Binder design review: a minibinder against a DUF1697 domain-containing protein from Tenacibaculum

The surface this binder covers is a mixed one. Tyrosines and threonines on the target's strands form a broad face, a glycine-rich loop runs along one side, and a helical stretch with another tyrosine and a glycine closes the other. The binder is a 66-residue helical minibinder. Its structures and its binding outcomes alike are computed, inferred from modelled interfaces, and nothing here has been measured.

Target sequence: MKTYIILLRGINVSGKNKLPMVALRKLLETLGFENISTYIQSGNIALSASMAKEEIATTIADGIRNSFAYEVPVFVYSVEEWKDLIQRSPFRDKEEKQQYFTFLSQNITMSEMEGFAKNDTFLIIEDVVYVNVIDGYGNSKLSTLFFENKLNVKATTRNFNTTIKLLELATNINE
Starting binder sequence: SEEEELNVDLTEAQQSAVSAVVELLRKTGNADALEAAMRAVYENVLGRPPESRERLLRFFEQFLEQ

Here is the predicted structure of the unmutated complex.
């Protein structure tokens, strides 16, 4: 079995796609996943799986559709991939509350894209947009929707604290 | 605690108020202009003022992140 980090896009958002964490964990158990941990209600999951990584996303998406009738994009990373994407951040020396990770449904093959919105900055490396916001995420134009439209992909965003917490949860499984 | 704020169950009326503020935040990208509305909604939902501007912003951020 191998440990994975999994993100769900757009559950429990403003009264849409209501999915209690108890029900999510039970569904994942029924689908054959083990050592399941969730963090808060936004679809942050660490678990063990024996199926191929490529099958995990479709298995979870199908399970959610069949049980809840929701179409939920699913993002899957190995622990090694998660460590690597954290280590590659160009904003590692910035304040933690300024740092956000927008995860993309596919790799972006253009050489590094970077940009600005007012004082906020971003850099795209493969399947992650690294975002540094100066005056709070709610004051930024660099939203999940901005990148979905710009790049024509599905995306989901997590702050630095959540991203690190998921590494902790996944590492505890591997003990 | 922060985790209680991030896991709070909302009534339908509270969900509507949160959704209205979140939509305006997405459209304007200007939390400073919406701070009074954000504080009013936060206090209605949690029954107390936020401990800091950072806690206020983090509460709404969870809905912007998806």
């Amino acid at each position: 079995m191998k440990t994975y980090i999994i993100l769900l896009r757009g559950i429990n958002v403003s009264g849409k796609n209501k999915l209690p964490m108890v029900a999510l964990r039970k569904l994942l158990e029924t689908l054959g996943f083990e050592n399941i941990s969730t963090y808060i209600q936004s679809g942050n999951i660490a678990l063990s799986a024996s199926m191929a990584k490529e099958e995990i996303a479709t298995t979870i998406a199908d399970g959610i559709r069949n049980s809840f009738a929701y179409e939920v994009p699913v993002f899957v990373y190995s622990v090694e991939e998660w460590k690597d994407l954290i280590q590659r951040s160009p904003f590692r020396d910035k304040e933690e509350k300024q740092q956000y990770f927008t995860f993309l449904s596919q790799n972006i093959t253009m050489s590094e894209m970077e940009g600005f919105a007012k004082n906020d900055t971003f850099l795209i490396i493969e399947d992650v947009v690294y975002v540094n916001v100066i005056d709070g995420y709610g004051n930024s134009k660099l939203s999940t929707l901005f990148f979905e439209n710009k790049l024509n992909v599905k995306a989901t965003t997590r702050n630095f604290n959540t991203t690190i917490k998921l590494l902790e949860l996944a590492t505890n499984i591997n003990e | 605690s922060e985790e209680e704020e991030l896991n709070v169950d909302l009534t339908e009326a509270q969900q509507s108020a949160v959704s209205a503020v979140v939509e305006l935040l997405r459209k304007t990208g200007n939390a400073d202009a919406l701070e009074a509305a954000m504080r009013a909604v936060y206090e209605n939902v949690l029954g107390r003022p936020p401990e800091s501007r950072e806690r206020l912003l983090r509460f709404f951020e969870q809905f912007l992140e998806q």

In the starting model, the binder's first helix lies by the target's Ile40 and Gln41, where Leu6 packs and Asn7 hydrogen-bonds. Helix 2 brings Gln15 and Ser19 to the loop at Ser14 and Gly15. Ala31, at the start of helix 3, rests on Gly138. Helix 4 supplies Glu54, which pairs with Lys97, then Glu61, Leu64 and Glu65, which meet Tyr100, Tyr137 and Thr157. Gln66, at the chain's end, reaches Arg9.

The first mutant carries two substitutions, V18F in helix 2 and R58Q in helix 4. Computed binding goes down, and the starting design stays the best design so far. Val18 has no steady contact with the target, while Arg58 only grazes Ile40, Asn159 and Thr162. The mutant's model doesn't settle on a trustworthy bound arrangement, so its contacts can't be read. Losing arginine's charge and length may matter, but the two changes aren't separated.

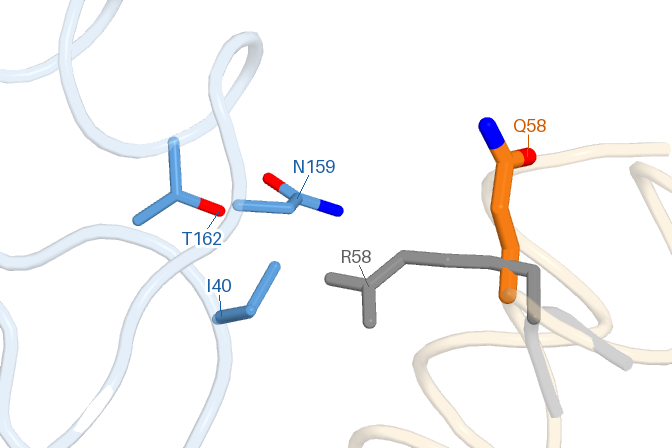
R58Q, with the old side chain in gray, the new one in orange and the target's Ile40, Asn159 and Thr162 in blue, the mutant laid onto the earlier design's pose. Each close-up shows one of several predicted models, with close polar atoms joined by dashes; only those that persist from model to model count as bonds in the text.

The next mutant combines V8I, in the loop after helix 1, with L46F, in helix 3. The pair is predicted to boost binding, and both substitutions are carried forward. Neither residue explains this directly: residue 8 only brushes Gln41 before and after, and residue 46 has no steady target contact in either form. The gains appear elsewhere, with Glu3 now packing on Tyr39, Asn7 on Ile40, and the side chain of Gln66 bonding to the backbone of Gly10. An indirect effect through the binder's own packing is possible, since both new side chains are larger.

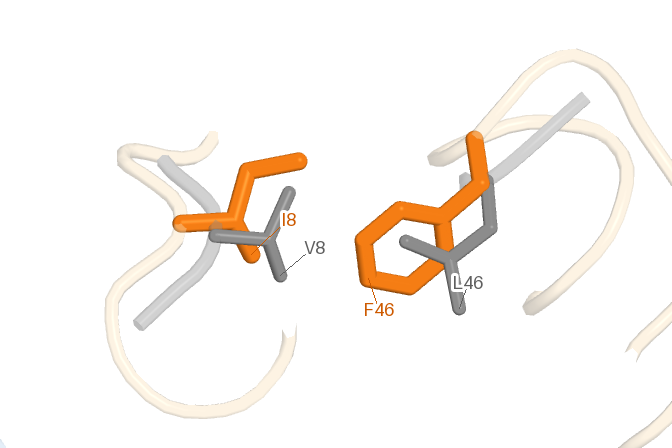
V8I and L46F, with no target residue close enough to be drawn.

L64V shortens a side chain in helix 4. Computed binding drops sharply, and the substitution is not kept. In the best design so far, Leu64 packs on the target's Tyr137; with valine, no reliable bound model emerges. A likely reason is size, because valine offers less nonpolar surface to the tyrosine ring.

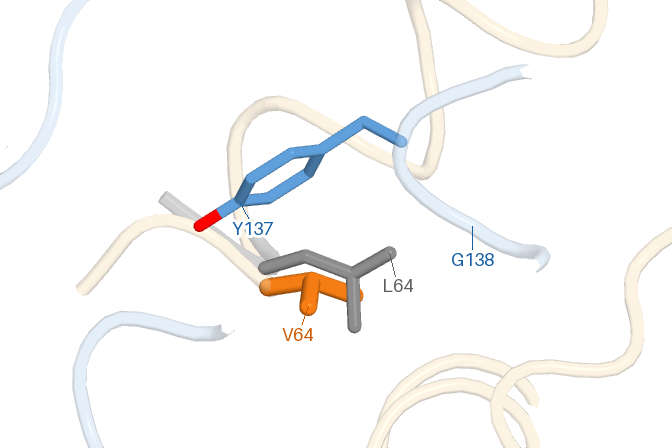
L64V beside the target's Tyr137 and Gly138, the mutant laid onto the earlier design's pose.

A31L places a larger nonpolar side chain at the start of helix 3. It is predicted to diminish binding severely, so alanine stays. Ala31 packs on Gly138, and its backbone hydrogen-bonds to Gly138 and Asn139. The leucine mutant has no dependable pose to compare. Leucine's bulk may be hard to fit so close to the target, and it brings no polar group to a place rich in hydrogen bonds.

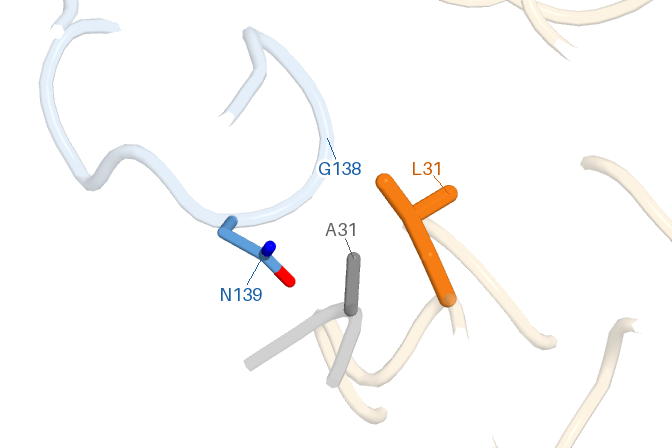
A31L beside the target's Gly138 and Asn139.

I8V and Q15F come together, the first in the loop after helix 1 and the second in helix 2. Computed binding goes down, and neither is retained. Val8 gains a backbone hydrogen bond to Gln41, and Phe15 trades Gln15's contact with Gly15 for packing on Asn12, Lys18 and Pro20. Against those gains, Leu6 loses its backbone bond to Gln41, and Asn30 and Ala31 lose theirs to Gly138. The larger aromatic ring may shift the binder's seat, though the pair leaves the blame unassigned.

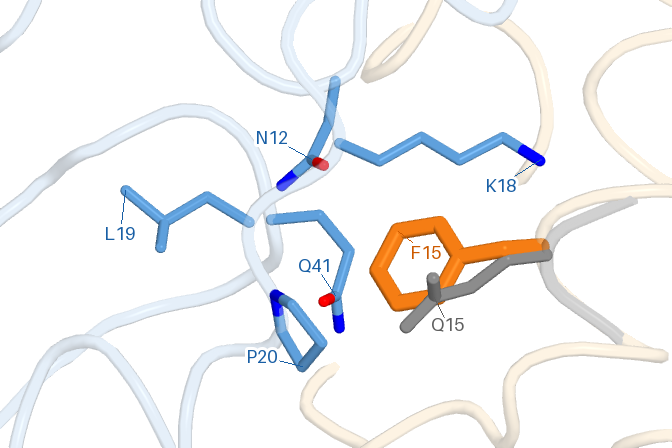
Q15F beside the target's Asn12, Lys18, Leu19, Pro20 and Gln41, the old binder laid onto the new pose.

Q66H changes the final residue of the chain. The predicted loss is large, and glutamine remains. Its side chain hydrogen-bonds to the backbone of Gly10 and Ser42 and packs on Gly10, Val13 and Ser42. With histidine, the bound model is too uncertain to interpret. The stiffer ring may be unable to replace what glutamine's flexible amide does here.

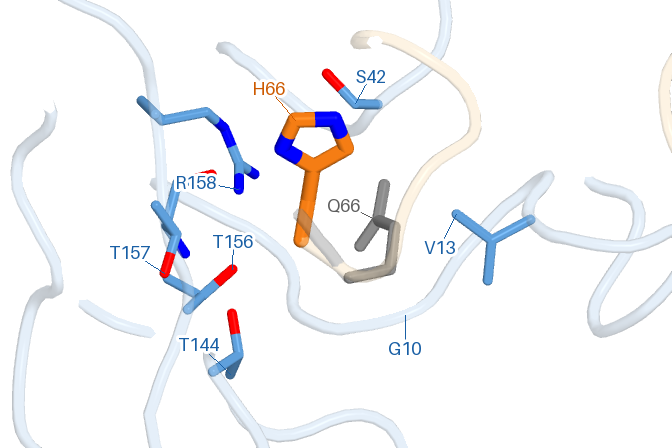
Q66H beside the target's Gly10, Val13, Ser42, Thr144, Thr156, Thr157 and Arg158.

Another double mutant joins N7S, in helix 1, to R58K, in helix 4. Computed binding falls, and the best design so far is unchanged. Asn7 packs on Ile40, whereas Ser7 just skims Ile40 and Gln41. Arg58's light contacts with Ile40, Asn159 and Thr162 vanish with lysine. Leu6 also loses its backbone bond to Gln41, while the backbone of Gln66 gains one to Arg9. Serine's smaller size fits the weaker packing, but the share owed to each substitution is unknown.

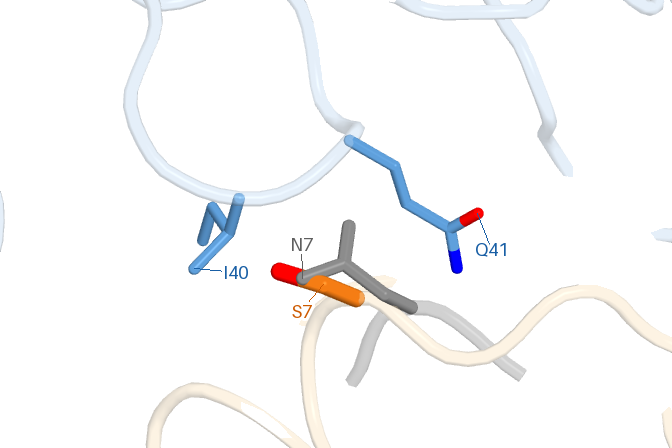
N7S beside the target's Ile40 and Gln41.

S19N, in helix 2, is paired with E65L, near the end of helix 4. Together they are expected to strengthen binding, and both are carried forward. Ser19 already hydrogen-bonds to the backbone of Ser14; Asn19 does so too and adds Gly15. At 65, glutamate packs on Tyr137 and Thr157, and leucine keeps those contacts and adds Tyr100, with its backbone bonds to Thr144 and Thr157 intact. A nonpolar side chain plausibly suits the tyrosine-lined face better than a charged one. From this mutant alone, though, the credit can't be divided.

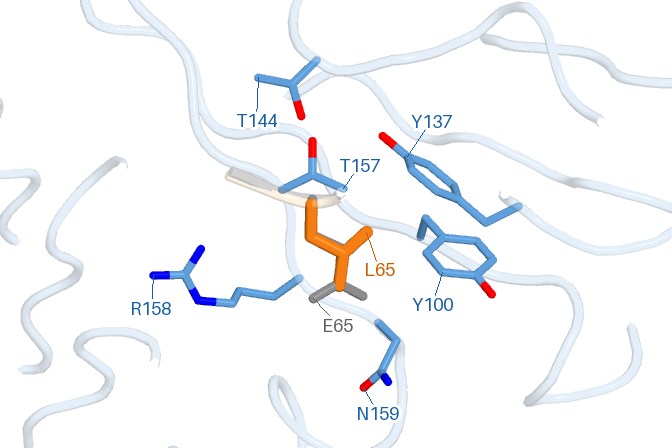
E65L beside the target's Tyr100, Tyr137, Thr144, Thr157, Arg158 and Asn159.

A37I, in helix 3, now arrives with L65E, which returns glutamate to 65. Computed binding goes down, and leucine is kept. Residue 37 has no steady target contact as alanine or as isoleucine. Glu65 still packs on Tyr137 and Thr157 but gives up Tyr100. Nearby, Glu61 loses its hydrogen bond to Asn159, and Gln66 loses backbone bonds to Gly10 and Thr156. This agrees with a preference for a nonpolar side chain at 65, without excluding a cost from A37I.

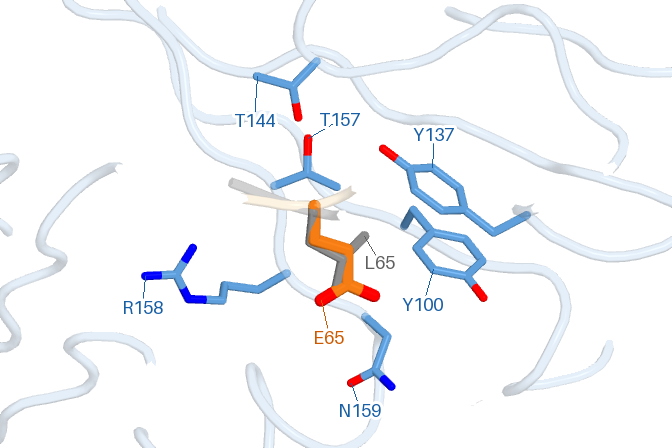
L65E beside the target's Tyr100, Tyr137, Thr144, Thr157, Arg158 and Asn159.

The same L65E is then combined with I8V. Binding is predicted to weaken greatly, and neither substitution enters the design. Ile8 merely touches Gln41, while Leu65 packs on Tyr100, Tyr137 and Thr157. The model of this mutant is not firm enough to say which contacts survive. Glutamate's charge is again a plausible burden, and the part played by Val8 stays open.

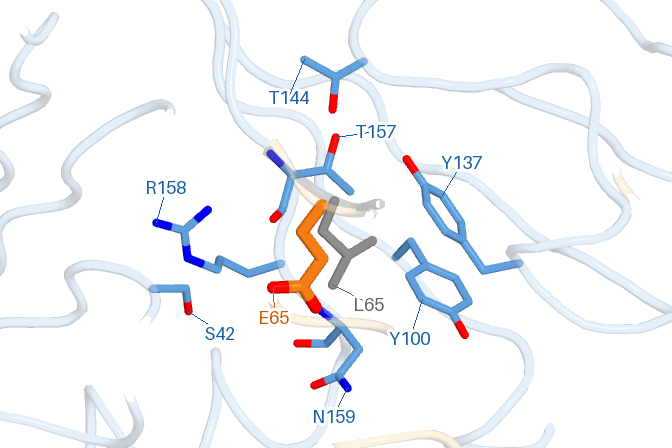
L65E beside the target's Ser42, Tyr100, Tyr137, Thr144, Thr157, Arg158 and Asn159.

N19D exchanges an amide for an acid of nearly the same size in helix 2. Computed binding goes up, and Asp19 joins the best design so far. The contacts do not explain it: Asn19 hydrogen-bonds to the backbone of Ser14 and Gly15 and packs on Ser14, whereas Asp19 shows only the packing. The negative charge is the main chemical difference, but no modelled contact shows how it helps.

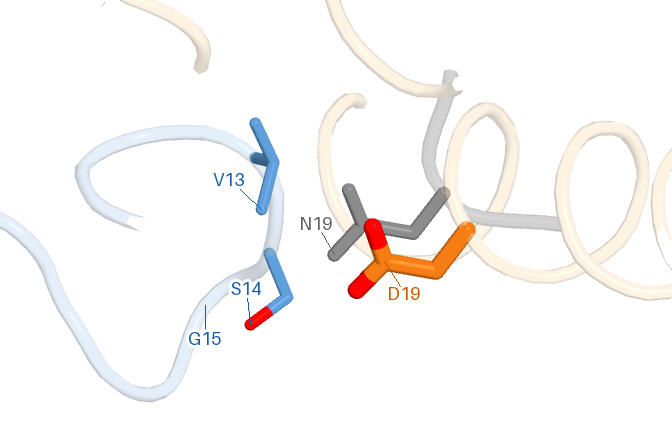
N19D beside the target's Val13, Ser14 and Gly15.

A37I and L65E return as a pair, this time with Asp19 in place. The predicted fall is large, and both are left out. Residue 37 still has no steady target contact, and Glu65 once more loses Tyr100 while holding Tyr137 and Thr157. Gln66 rearranges: its side chain gains bonds to the backbone of Gly10 and Ile11 but loses the one to Arg9, and its backbone pairing with Gly10 goes as well. Those new bonds evidently don't compensate for the losses in this prediction.

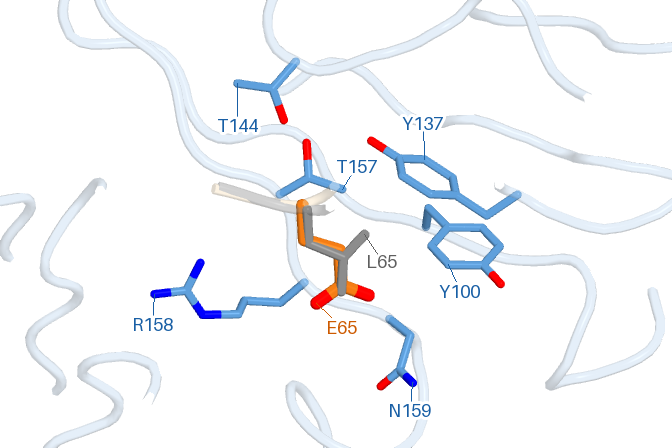
L65E beside the target's Tyr100, Tyr137, Thr144, Thr157, Arg158 and Asn159, in the mutant that also carries A37I.

L65E alone gives the cleaner comparison. Computed binding again falls far, so Leu65 stays. As before, glutamate keeps Tyr137 and Thr157 but not Tyr100. Glu61 also stops packing on Tyr100, and Gln66 loses its bond to Arg9 and its backbone pairing with Gly10, despite new packing on Gly10 and Val13. With no second substitution to share the blame, the loss belongs to residue 65, and the likely reason is a charge set against a largely nonpolar, aromatic contact.

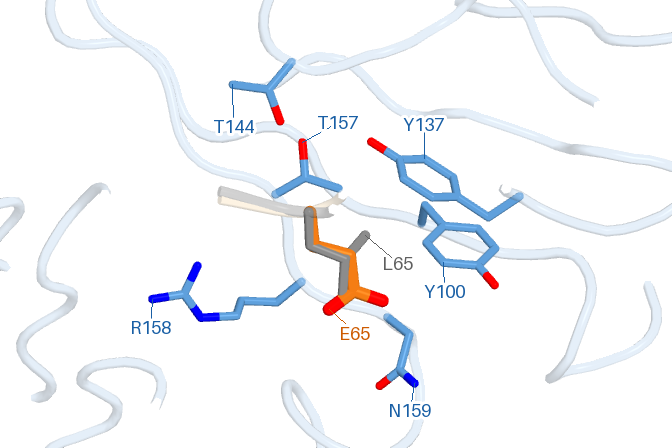
L65E as a single substitution, beside the target's Tyr100, Tyr137, Thr144, Thr157, Arg158 and Asn159.

G29L, in the loop before helix 3, accompanies F63A, in helix 4. The pair is predicted to diminish binding heavily, and both original residues remain. Gly29 lies lightly against Gly138, Asn139 and Ser140, and Phe63 packs on Val13. No convincing bound model is found for the mutant. Alanine removes the aromatic ring that covers Val13, which may contribute, but the added bulk at 29 could be just as costly.

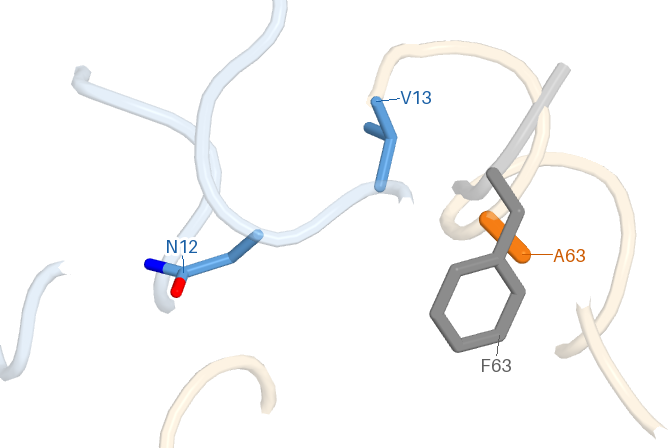
F63A beside the target's Asn12 and Val13, the mutant laid onto the earlier design's pose.

L64I revisits helix 4 with a side chain of the same size but a different branching. Computed binding goes down, less severely than with valine, and leucine stays. Ile64 still packs on Tyr137, so that contact alone doesn't account for the result. What disappears is the backbone pairing between neighboring Leu65 and Thr157. The shape of the side chain, as well as its size, may therefore matter here.

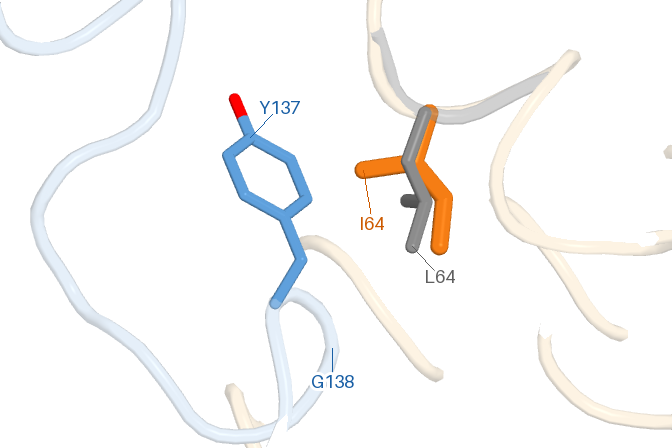
L64I beside the target's Tyr137 and Gly138.

E61P and Q62E alter two adjacent residues in helix 4. A large predicted loss follows, and neither is adopted. Glu61 hydrogen-bonds to Tyr100 and Asn159 and packs on Tyr100 and Tyr137; Gln62 makes only light contact with Val13 and Gln41. The mutant yields no pose worth reading. Proline tends to break helices, which is a probable cause, though Q62E is not tested apart from it.

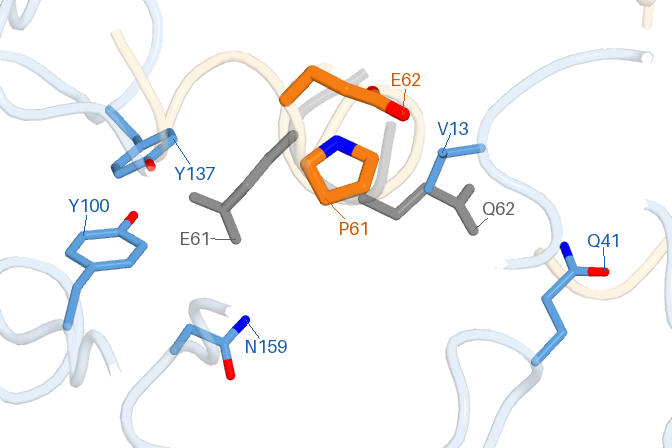
E61P and Q62E beside the target's Val13, Gln41, Tyr100, Tyr137 and Asn159, the mutant laid onto the earlier design's pose.

A31Q puts a long polar side chain at the start of helix 3. It is predicted to boost binding, and Gln31 is carried forward. Ala31 packs on Gly138 and uses its backbone to bond with Gly138 and Asn139. Gln31 keeps the backbone bond to Asn139, adds a side-chain bond to the backbone of Gly138, and packs on both residues. The backbone pairings of residues 30 and 31 with Gly138 are lost. Since leucine is of similar size and fares badly here, glutamine's polarity is the likelier advantage.

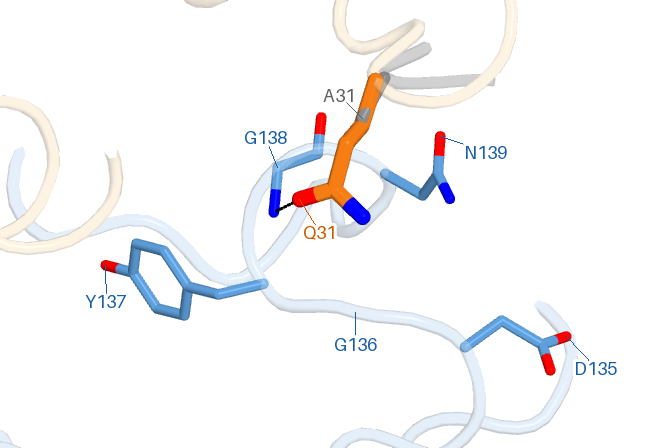
A31Q beside the target's Asp135, Gly136, Tyr137, Gly138 and Asn139.

The series ends there, and this mutant is the best design overall. It differs from the start by V8I, S19D, A31Q, L46F and E65L, and its computed binding is far better.

Final binder sequence: SEEEELNIDLTEAQQSAVDAVVELLRKTGNQDALEAAMRAVYENVFGRPPESRERLLRFFEQFLLQ

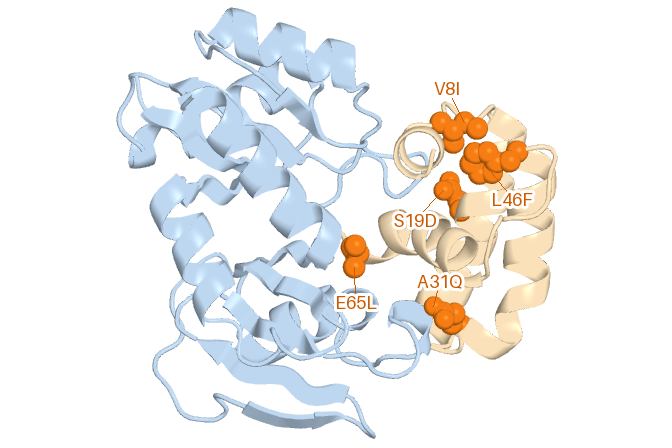
The whole final complex, with the target in pale blue, the binder in pale orange and the side chains that differ from the start as orange spheres.

For this target, the predictions favor a binder whose last helix presents nonpolar side chains to the tyrosines. Leucine at 65, against Tyr100, Tyr137 and Thr157, has the firmest support, because glutamate loses there every time it returns, once as the only change. Leucine at 64 also looks important: valine and isoleucine both do worse against Tyr137. Gln66 should stay, as histidine is costly there.

At the target's Gly138 and Asn139, position 31 favors a side chain that can hydrogen-bond. Glutamine improves on alanine, and leucine is best avoided. By the Ser14 and Gly15 loop, aspartate is preferred to asparagine at 19. The final model shows its side chain bonding to the backbone of Gly15, but that bond is absent when the substitution first appears, so the reason remains uncertain.

Other lessons are looser, because the changes came in pairs. Keeping Asn7, Gln15, Arg58, Glu61 and Phe63 is the cautious choice, and proline within the last helix is a poor risk. Isoleucine at 8 and phenylalanine at 46 are favored together, with no way yet to say which matters more. Testing them singly would be a useful next step, and only experiment can show whether the final design binds at all.